Substitutions in a minibinder against LPS-assembly lipoprotein

The target is the LPS-assembly lipoprotein from unclassified Paracoccaceae.

Target sequence: MWLSNRRIFLAFGGAFLAGCALQPANQMQSVDQILSSITLETPRDRRSFYFRNALEDRLVSSDPGSRYGLSYQLSTAGSRSAIAPDGRSLRQQVEGMVTFMLRDLTNNAVVYTQSRRAFVGYSTNGSSATTQAAARDAERRLMQQLADEVIRDLMFYGAA

Starting binder sequence: QDPYGGMTREGYEAVLRFIRRELKKGKPAEELKQILEEFAKEGVITEKALKHFLEAVDKLAAQQ

Backbone model:
Amino acid sequence: MWLSNRRIFLAFGGAFLAGCALQPANQMQSVDQILSSITLETPRDRRSFYFRNALEDRLVSSDPGSRYGLSYQLSTAGSRSAIAPDGRSLRQQVEGMVTFMLRDLTNNAVVYTQSRRAFVGYSTNGSSATTQAAARDAERRLMQQLADEVIRDLMFYGAA
Amino acid sequence: QDPYGGMTREGYEAVLRFIRRELKKGKPAEELKQILEEFAKEGVITEKALKHFLEAVDKLAAQQ
Repeated sequence: MWLSNRRIFLAFGGAFLAGCALQPANQMQSVDQILSSITLETPRDRRSFYFRNALEDRLVSSDPGSRYGLSYQLSTAGSRSAIAPDGRSLRQQVEGMVTFMLRDLTNNAVVYTQSRRAFVGYSTNGSSATTQAAARDAERRLMQQLADEVIRDLMFYGAA
Repeated sequence: QDPYGGMTREGYEAVLRFIRRELKKGKPAEELKQILEEFAKEGVITEKALKHFLEAVDKLAAQQ
């Protein structure tokens, strides 16, 4: 009884320290390796260009020989969030959604898929030119938020 | 003078990075030019900057 209590205590302490070692350089290398092993789709429209540009800020250099392909579908929906007494829109809110698939290019199998949402707002209380600039900036910020969530998901996948 | 063709520096440089990456992946220069023309229609790049980028595609493709 006493020997099993001491050994249980030591094993518990040792397992706890080994648990800290489960977040070692090996997991960081696996995360770095997956972030360097992804080929992105060529963007062909504004929204996809902003999204890919934001992903590339967090990915390590990719090349044609990468093991994984990342494909995605993007959508946005806008609504007015503040309206003046004369009916003019004073502010817009934009929701963004991404659904992505990580495909292993060696066997063409989808190995990971997820959907994420994000929201941004911008003022429409200025001139037409100022409002257009605010809308473009909001779309860029929205794509960056979606890209951040996708990178986080990819990091968790790579650490598994 | 307008070194970025009416774009922000950050936006202009992001498009140059895009061009370099697609060419490195083997994207045909003509396909990439068509994409850049669509970007101009959608307001990703200005019409003035489009001229700069079409010339950059030809220059960078010749360096491969």

All structures and binding effects described here are computed predictions, and none has been measured in an experiment.

Round 1. Scoring E31Q suggests much poorer binding to the target. In the starting design, Glu31 on the binder's second helix forms a salt bridge with target Arg44, whereas the variant cannot be placed on the target with confidence. Glutamine has nearly the same shape as glutamate and can still form hydrogen bonds, so the missing negative charge is the likely cause. The starting design remains the parent sequence, the best so far and the one on which the next substitution is made.

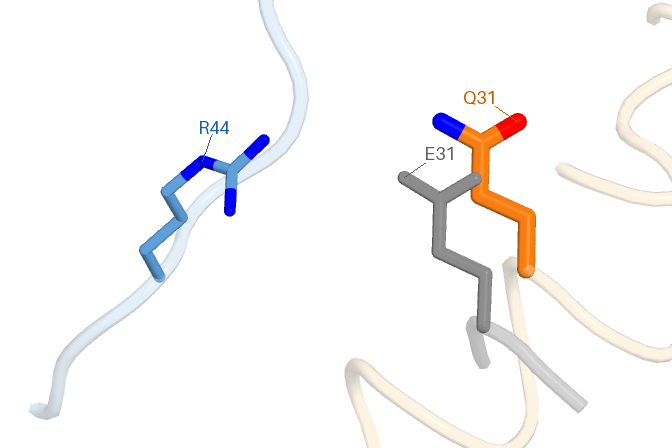
E31Q beside target Arg44, with the old side chain in gray, the new one in orange and the target in blue. These views use one predicted model apiece and draw its polar contacts as dashes; some don't hold up in repeat predictions, and the text doesn't count them.

Round 2. If V15Y+F18M is made, binding is predicted to be far poorer. Both positions lie on the binder's first helix, where Val15 rests against target Phe49 and Phe18 against target Pro43 and Phe49. The variant has no reliable bound arrangement. Tyrosine may crowd this nonpolar patch, and methionine gives up a flat aromatic face, but the two effects cannot be separated here. Neither substitution is kept.

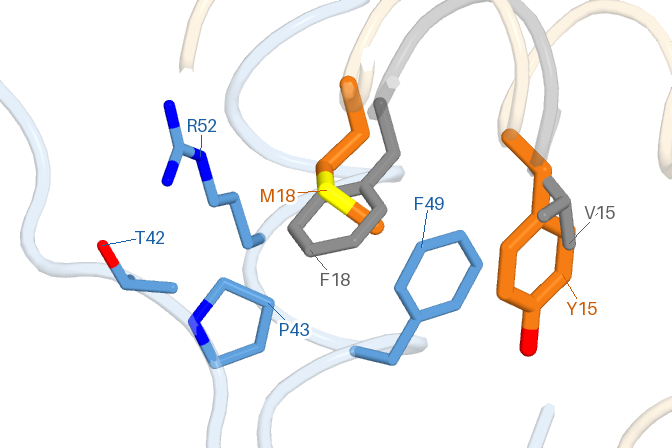
V15Y+F18M with target Thr42, Pro43, Phe49 and Arg52.

Round 3. Model output for E38T points to improved binding. Glu38, on the binder's second helix, only grazes target Arg44, and the smaller, neutral threonine does the same. Elsewhere, binder Lys27 loses its hydrogen bond to target Thr42, so the contacts offer no explanation for the gain. E38T is carried forward into the parent sequence.

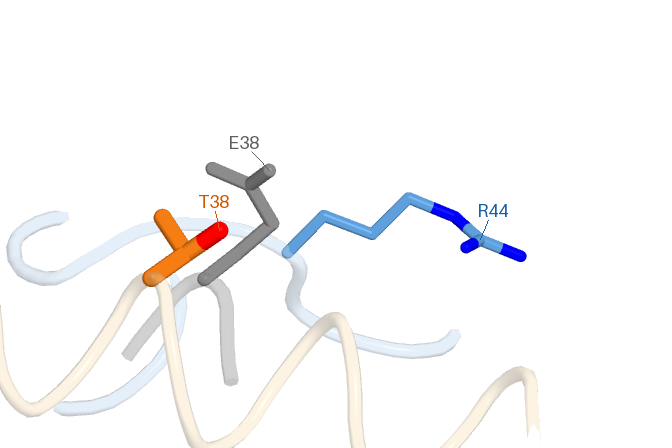
E38T with target Arg44.

Round 4. H52I is worth a look, because it leaves predicted binding about where it was. Neither histidine nor isoleucine at this position on the binder's third helix keeps a contact with the target, which probably explains why a change to a purely nonpolar side chain matters so little. The hydrogen bond from binder Lys27 to target Thr42 returns without evident benefit. The parent sequence keeps His52.

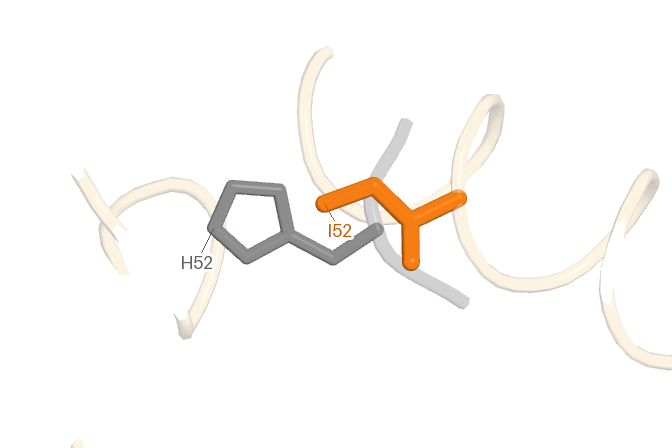
H52I, with no target residue near enough to be drawn.

Round 5. Predicted affinity for the target after V15L is reduced. On the binder's first helix, leucine lies against target Phe49 as valine does, and binder Lys27 regains its hydrogen bond to target Thr42, so no lost contact accounts for the result. One inference is that the space beside Phe49 suits a compact side chain. That would also fit round 2, where the still larger tyrosine is one of the substitutions. Val15 stays.

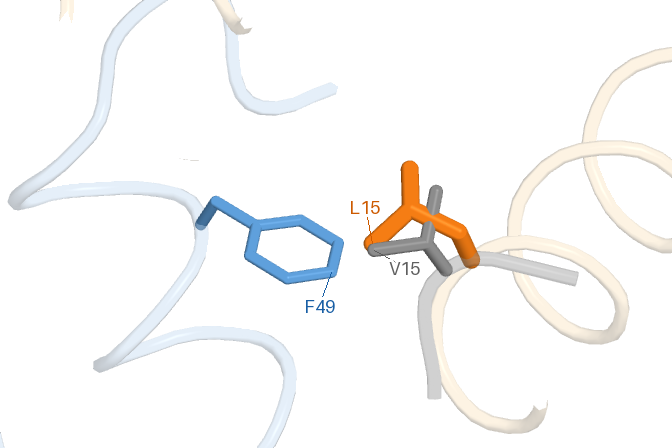
V15L with target Phe49.

Round 6. Scoring I35T suggests a large loss of binding. Ile35 on the binder's second helix leans on target Arg44, and with threonine the model no longer settles on a dependable complex. Arginine has a hydrocarbon stem as well as a charged tip, and a shorter, more polar neighbor probably covers that stem less well. Together with round 1, this suggests that Arg44 needs both a charge partner and a nonpolar one. The substitution is dropped.

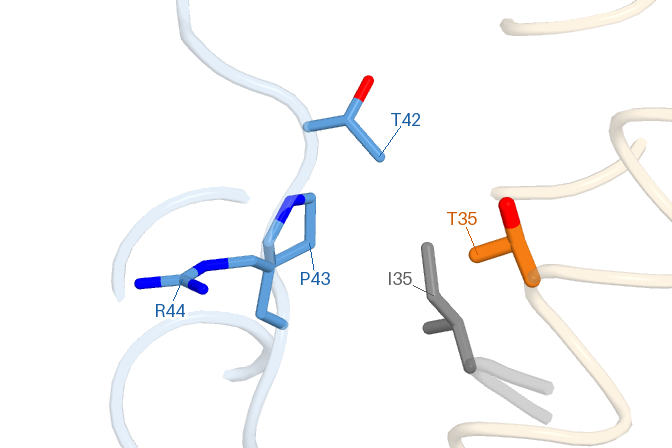
I35T with target Thr42, Pro43 and Arg44.

Round 7. If E13N is made, binding is expected to be comparable to that of the parent sequence. Although position 13 is on the binder's first helix, which supplies much of the interface, neither glutamate nor asparagine engages the target consistently. Removing a negative charge seems to cost little when it has no partner across the interface. Glu13 is retained.

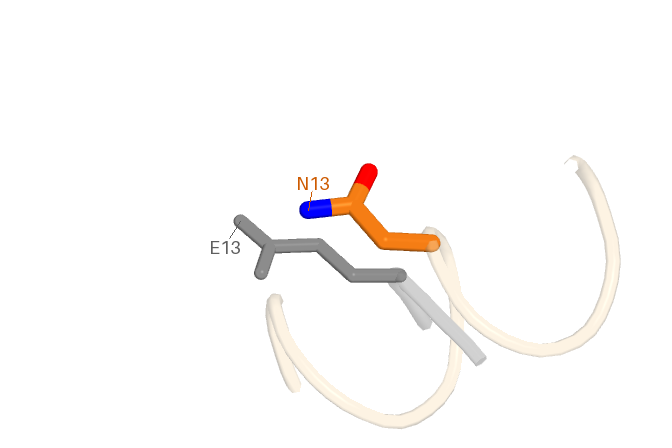
E13N, with no target residue close enough to appear.

Round 8. Model output for E42W+V44D shows severely impaired binding. Glu42 on the binder's second helix sits against target Asp45 and Arg46, and hydrogen bonds involving the backbone of each chain link it to Arg46. Binder Val44, in the following loop, touches target Arg46 and Phe49. No trustworthy placement emerges for the variant. Tryptophan may be too bulky for this close approach, and aspartate would bring a charge up to a nonpolar ring, but either or both could be responsible. The pair is discarded.

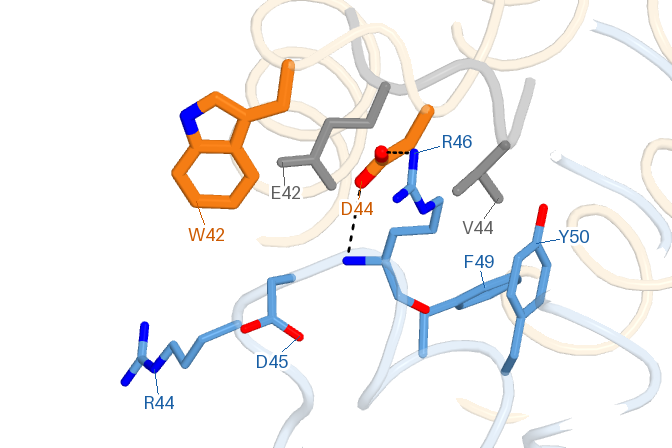
E42W+V44D with target Arg44, Asp45, Arg46, Phe49 and Tyr50.

Round 9. E22F+K25H deserves a look, because it sharply weakens predicted binding. Glu22 on the binder's first helix touches target Thr42, hydrogen-bonds to it and forms a salt bridge with target Arg52. Phenylalanine still touches Thr42 but makes neither polar interaction. Nearby, binder Lys25 lies close to the like charge of Arg52, while histidine makes no lasting contact. The binder's other residues shift too: Phe18 reaches Thr42, Arg21 no longer lies snugly against target Glu56, and Lys27 trades its packing with Thr42 for a hydrogen bond and moves away from target Arg44. Losing Glu22's polar interactions is a plausible cause, though this round does not isolate it. The parent sequence is unchanged.

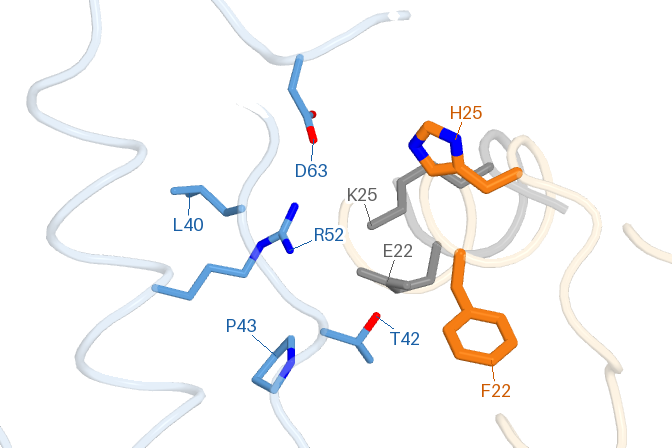
E22F+K25H with target Leu40, Thr42, Pro43, Arg52 and Asp63.

Round 10. Computed affinity after F39W is greatly reduced. In the parent sequence, Phe39 on the binder's second helix nestles among target Arg44, Asp45 and Phe49. With tryptophan, the binder's position on the target becomes uncertain. Both side chains are aromatic, so the likelier problem is that the larger double ring does not fit the space. Phe39 is kept.

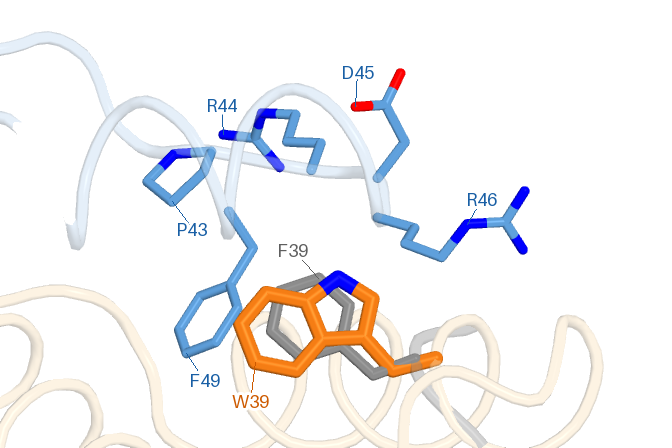
F39W laid onto the earlier design's pose, with target Pro43, Arg44, Asp45, Arg46 and Phe49.

Round 11. Scoring R21M+K27L suggests better binding to the target. Arg21 on the binder's first helix lies against target Glu56 and forms a salt bridge with it, and methionine preserves the contact without the charge pairing. Lys27, in the binder loop after that helix, rests on target Thr42 near the positive charge of target Arg44, whereas leucine only brushes the two. Removing positive charges may ease repulsion from this arginine-rich surface, but neither substitution can be credited alone. Both join E38T in the parent sequence.

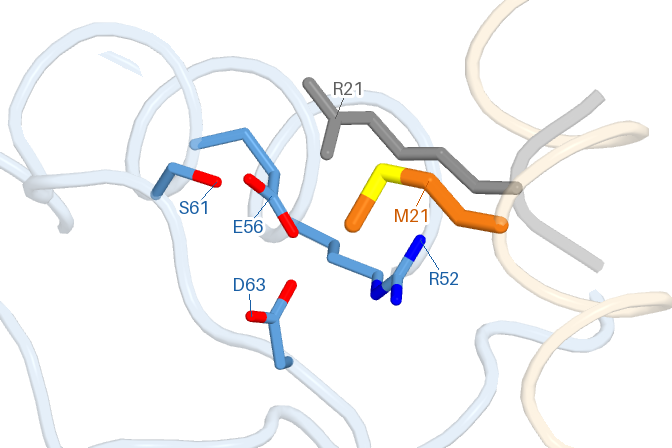
R21M with target Arg52, Glu56, Ser61 and Asp63.

Round 12. If F18G is made, binding is predicted to be much poorer. Phe18 on the binder's first helix covers target Pro43 and Phe49, and glycine, having no side chain, holds on to neither. Binder Phe39 picks up a contact with Pro43, apparently too little to compensate. The lost nonpolar surface is the probable cause, and glycine's flexibility may also loosen the helix. The substitution is not kept.

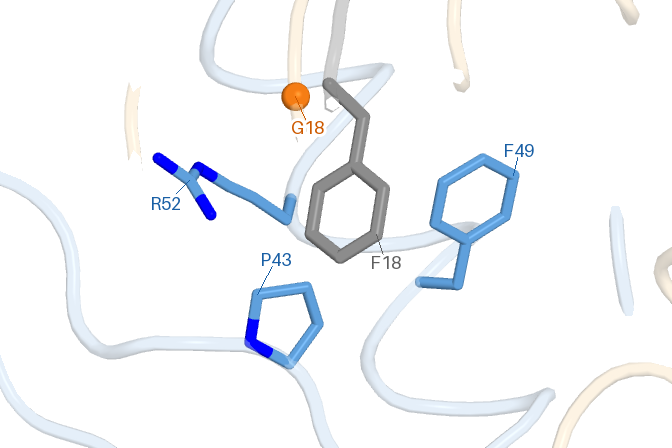
F18G with target Pro43, Phe49 and Arg52.

Round 13. Model output for E22A indicates impaired binding. Alanine on the binder's first helix gives up all of Glu22's interactions with target Thr42 and Arg52, although binder Phe18 now touches Thr42. Unlike round 9, this round changes position 22 alone, so it supports the inference that the glutamate side chain itself contributes. The parent sequence keeps Glu22.

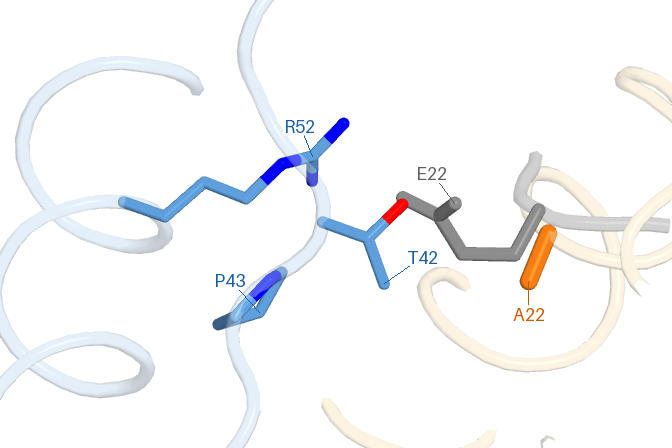
E22A with target Thr42, Pro43 and Arg52.

Round 14. E22D is worth examining, because it hardly moves predicted binding. Aspartate, one carbon shorter at the same binder position, loses the close packing against target Thr42 but retains the hydrogen bond to it and the salt bridge with target Arg52. Read alongside the alanine and phenylalanine variants, this suggests that the carboxylate matters more than length or bulk. With no clear gain, E22D is not carried forward.

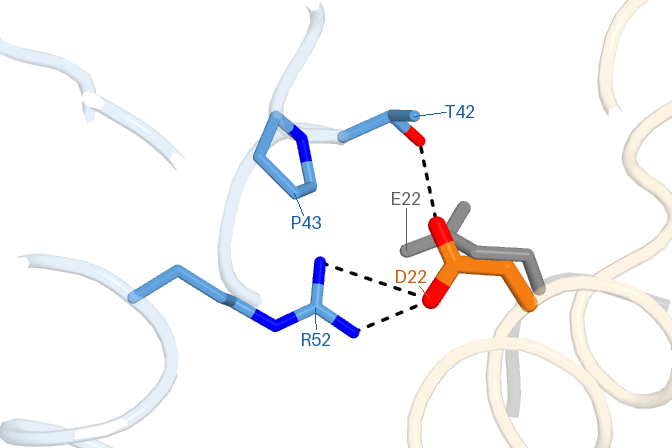
E22D with target Thr42, Pro43 and Arg52.

Round 15. Modelled affinity after F39L is essentially unchanged. In the current parent sequence, Phe39 on the binder's second helix contacts target Asp45 and Phe49, and leucine reaches both. Binder Val44 also gains a contact with target Tyr50. Taken with round 10, this implies that an aromatic ring is optional here, while the bulk of tryptophan is too much. Phe39 stays.

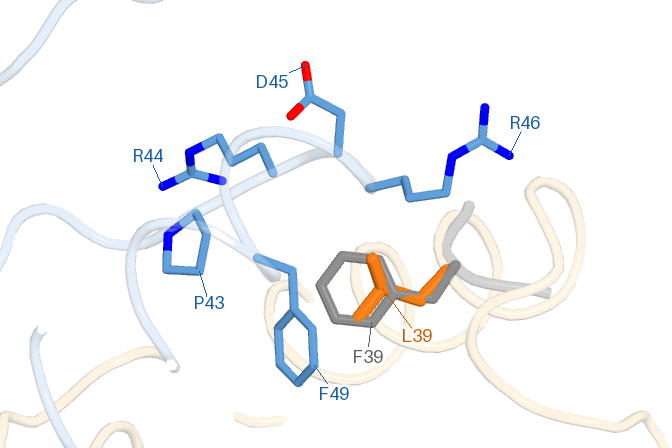
F39L with target Pro43, Arg44, Asp45, Arg46 and Phe49.

Round 16. Scoring M7F suggests poorer binding to the target. Position 7 lies in the loop before the binder's first helix, and neither methionine nor phenylalanine makes a persistent contact with the target. The contacts do not explain the loss, though an effect on the binder's own fold is possible. The substitution is dropped.

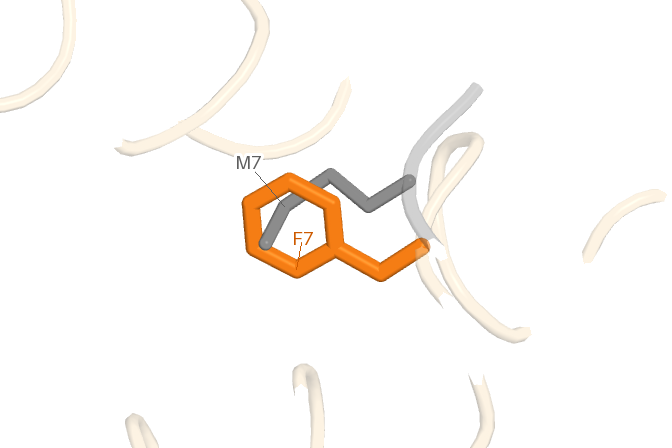
M7F, with no target residue within drawing range.

The best design overall is the one from round 11. It carries R21M+K27L+E38T, has a confidently modelled interface and is predicted to bind far better than the starting design.

Final binder sequence: QDPYGGMTREGYEAVLRFIRMELKKGLPAEELKQILETFAKEGVITEKALKHFLEAVDKLAAQQ

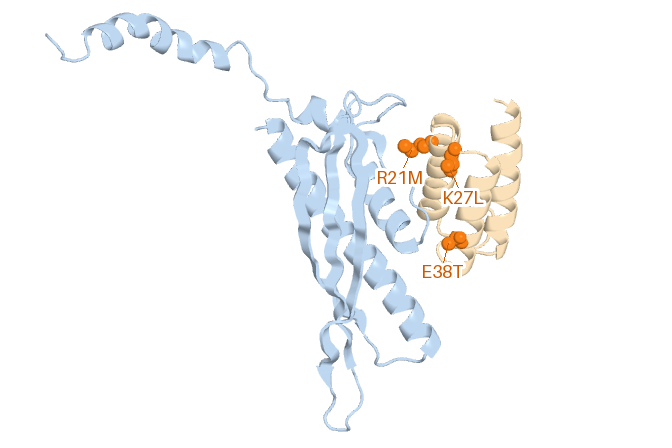
The whole final complex, with the target in pale blue, the binder in pale orange and the side chains that differ from the start as orange spheres.

The predictions favor a binder that covers target Pro43 and Phe49 with well-fitted nonpolar side chains: compact valine at binder position 15, phenylalanine at 18, and phenylalanine or leucine at 39. Around that patch, they favor acidic partners for the target's arginines. Binder Glu31 pairs with target Arg44, supported by the binder's nonpolar Ile35, and either glutamate or aspartate at binder position 22 serves target Thr42 and Arg52. Binder Glu42 and Val44, which meet target Arg46, also appear worth keeping, although they are tested only as a pair.

The predictions further favor methionine and leucine together in place of the positive residues at binder positions 21 and 27, and threonine at 38 for reasons the contacts do not reveal. They argue against enlarging the binder's side chains at 15 or 39, removing the charge at 22 or 31, stripping nonpolar surface from 18 or 35, and placing phenylalanine at 7.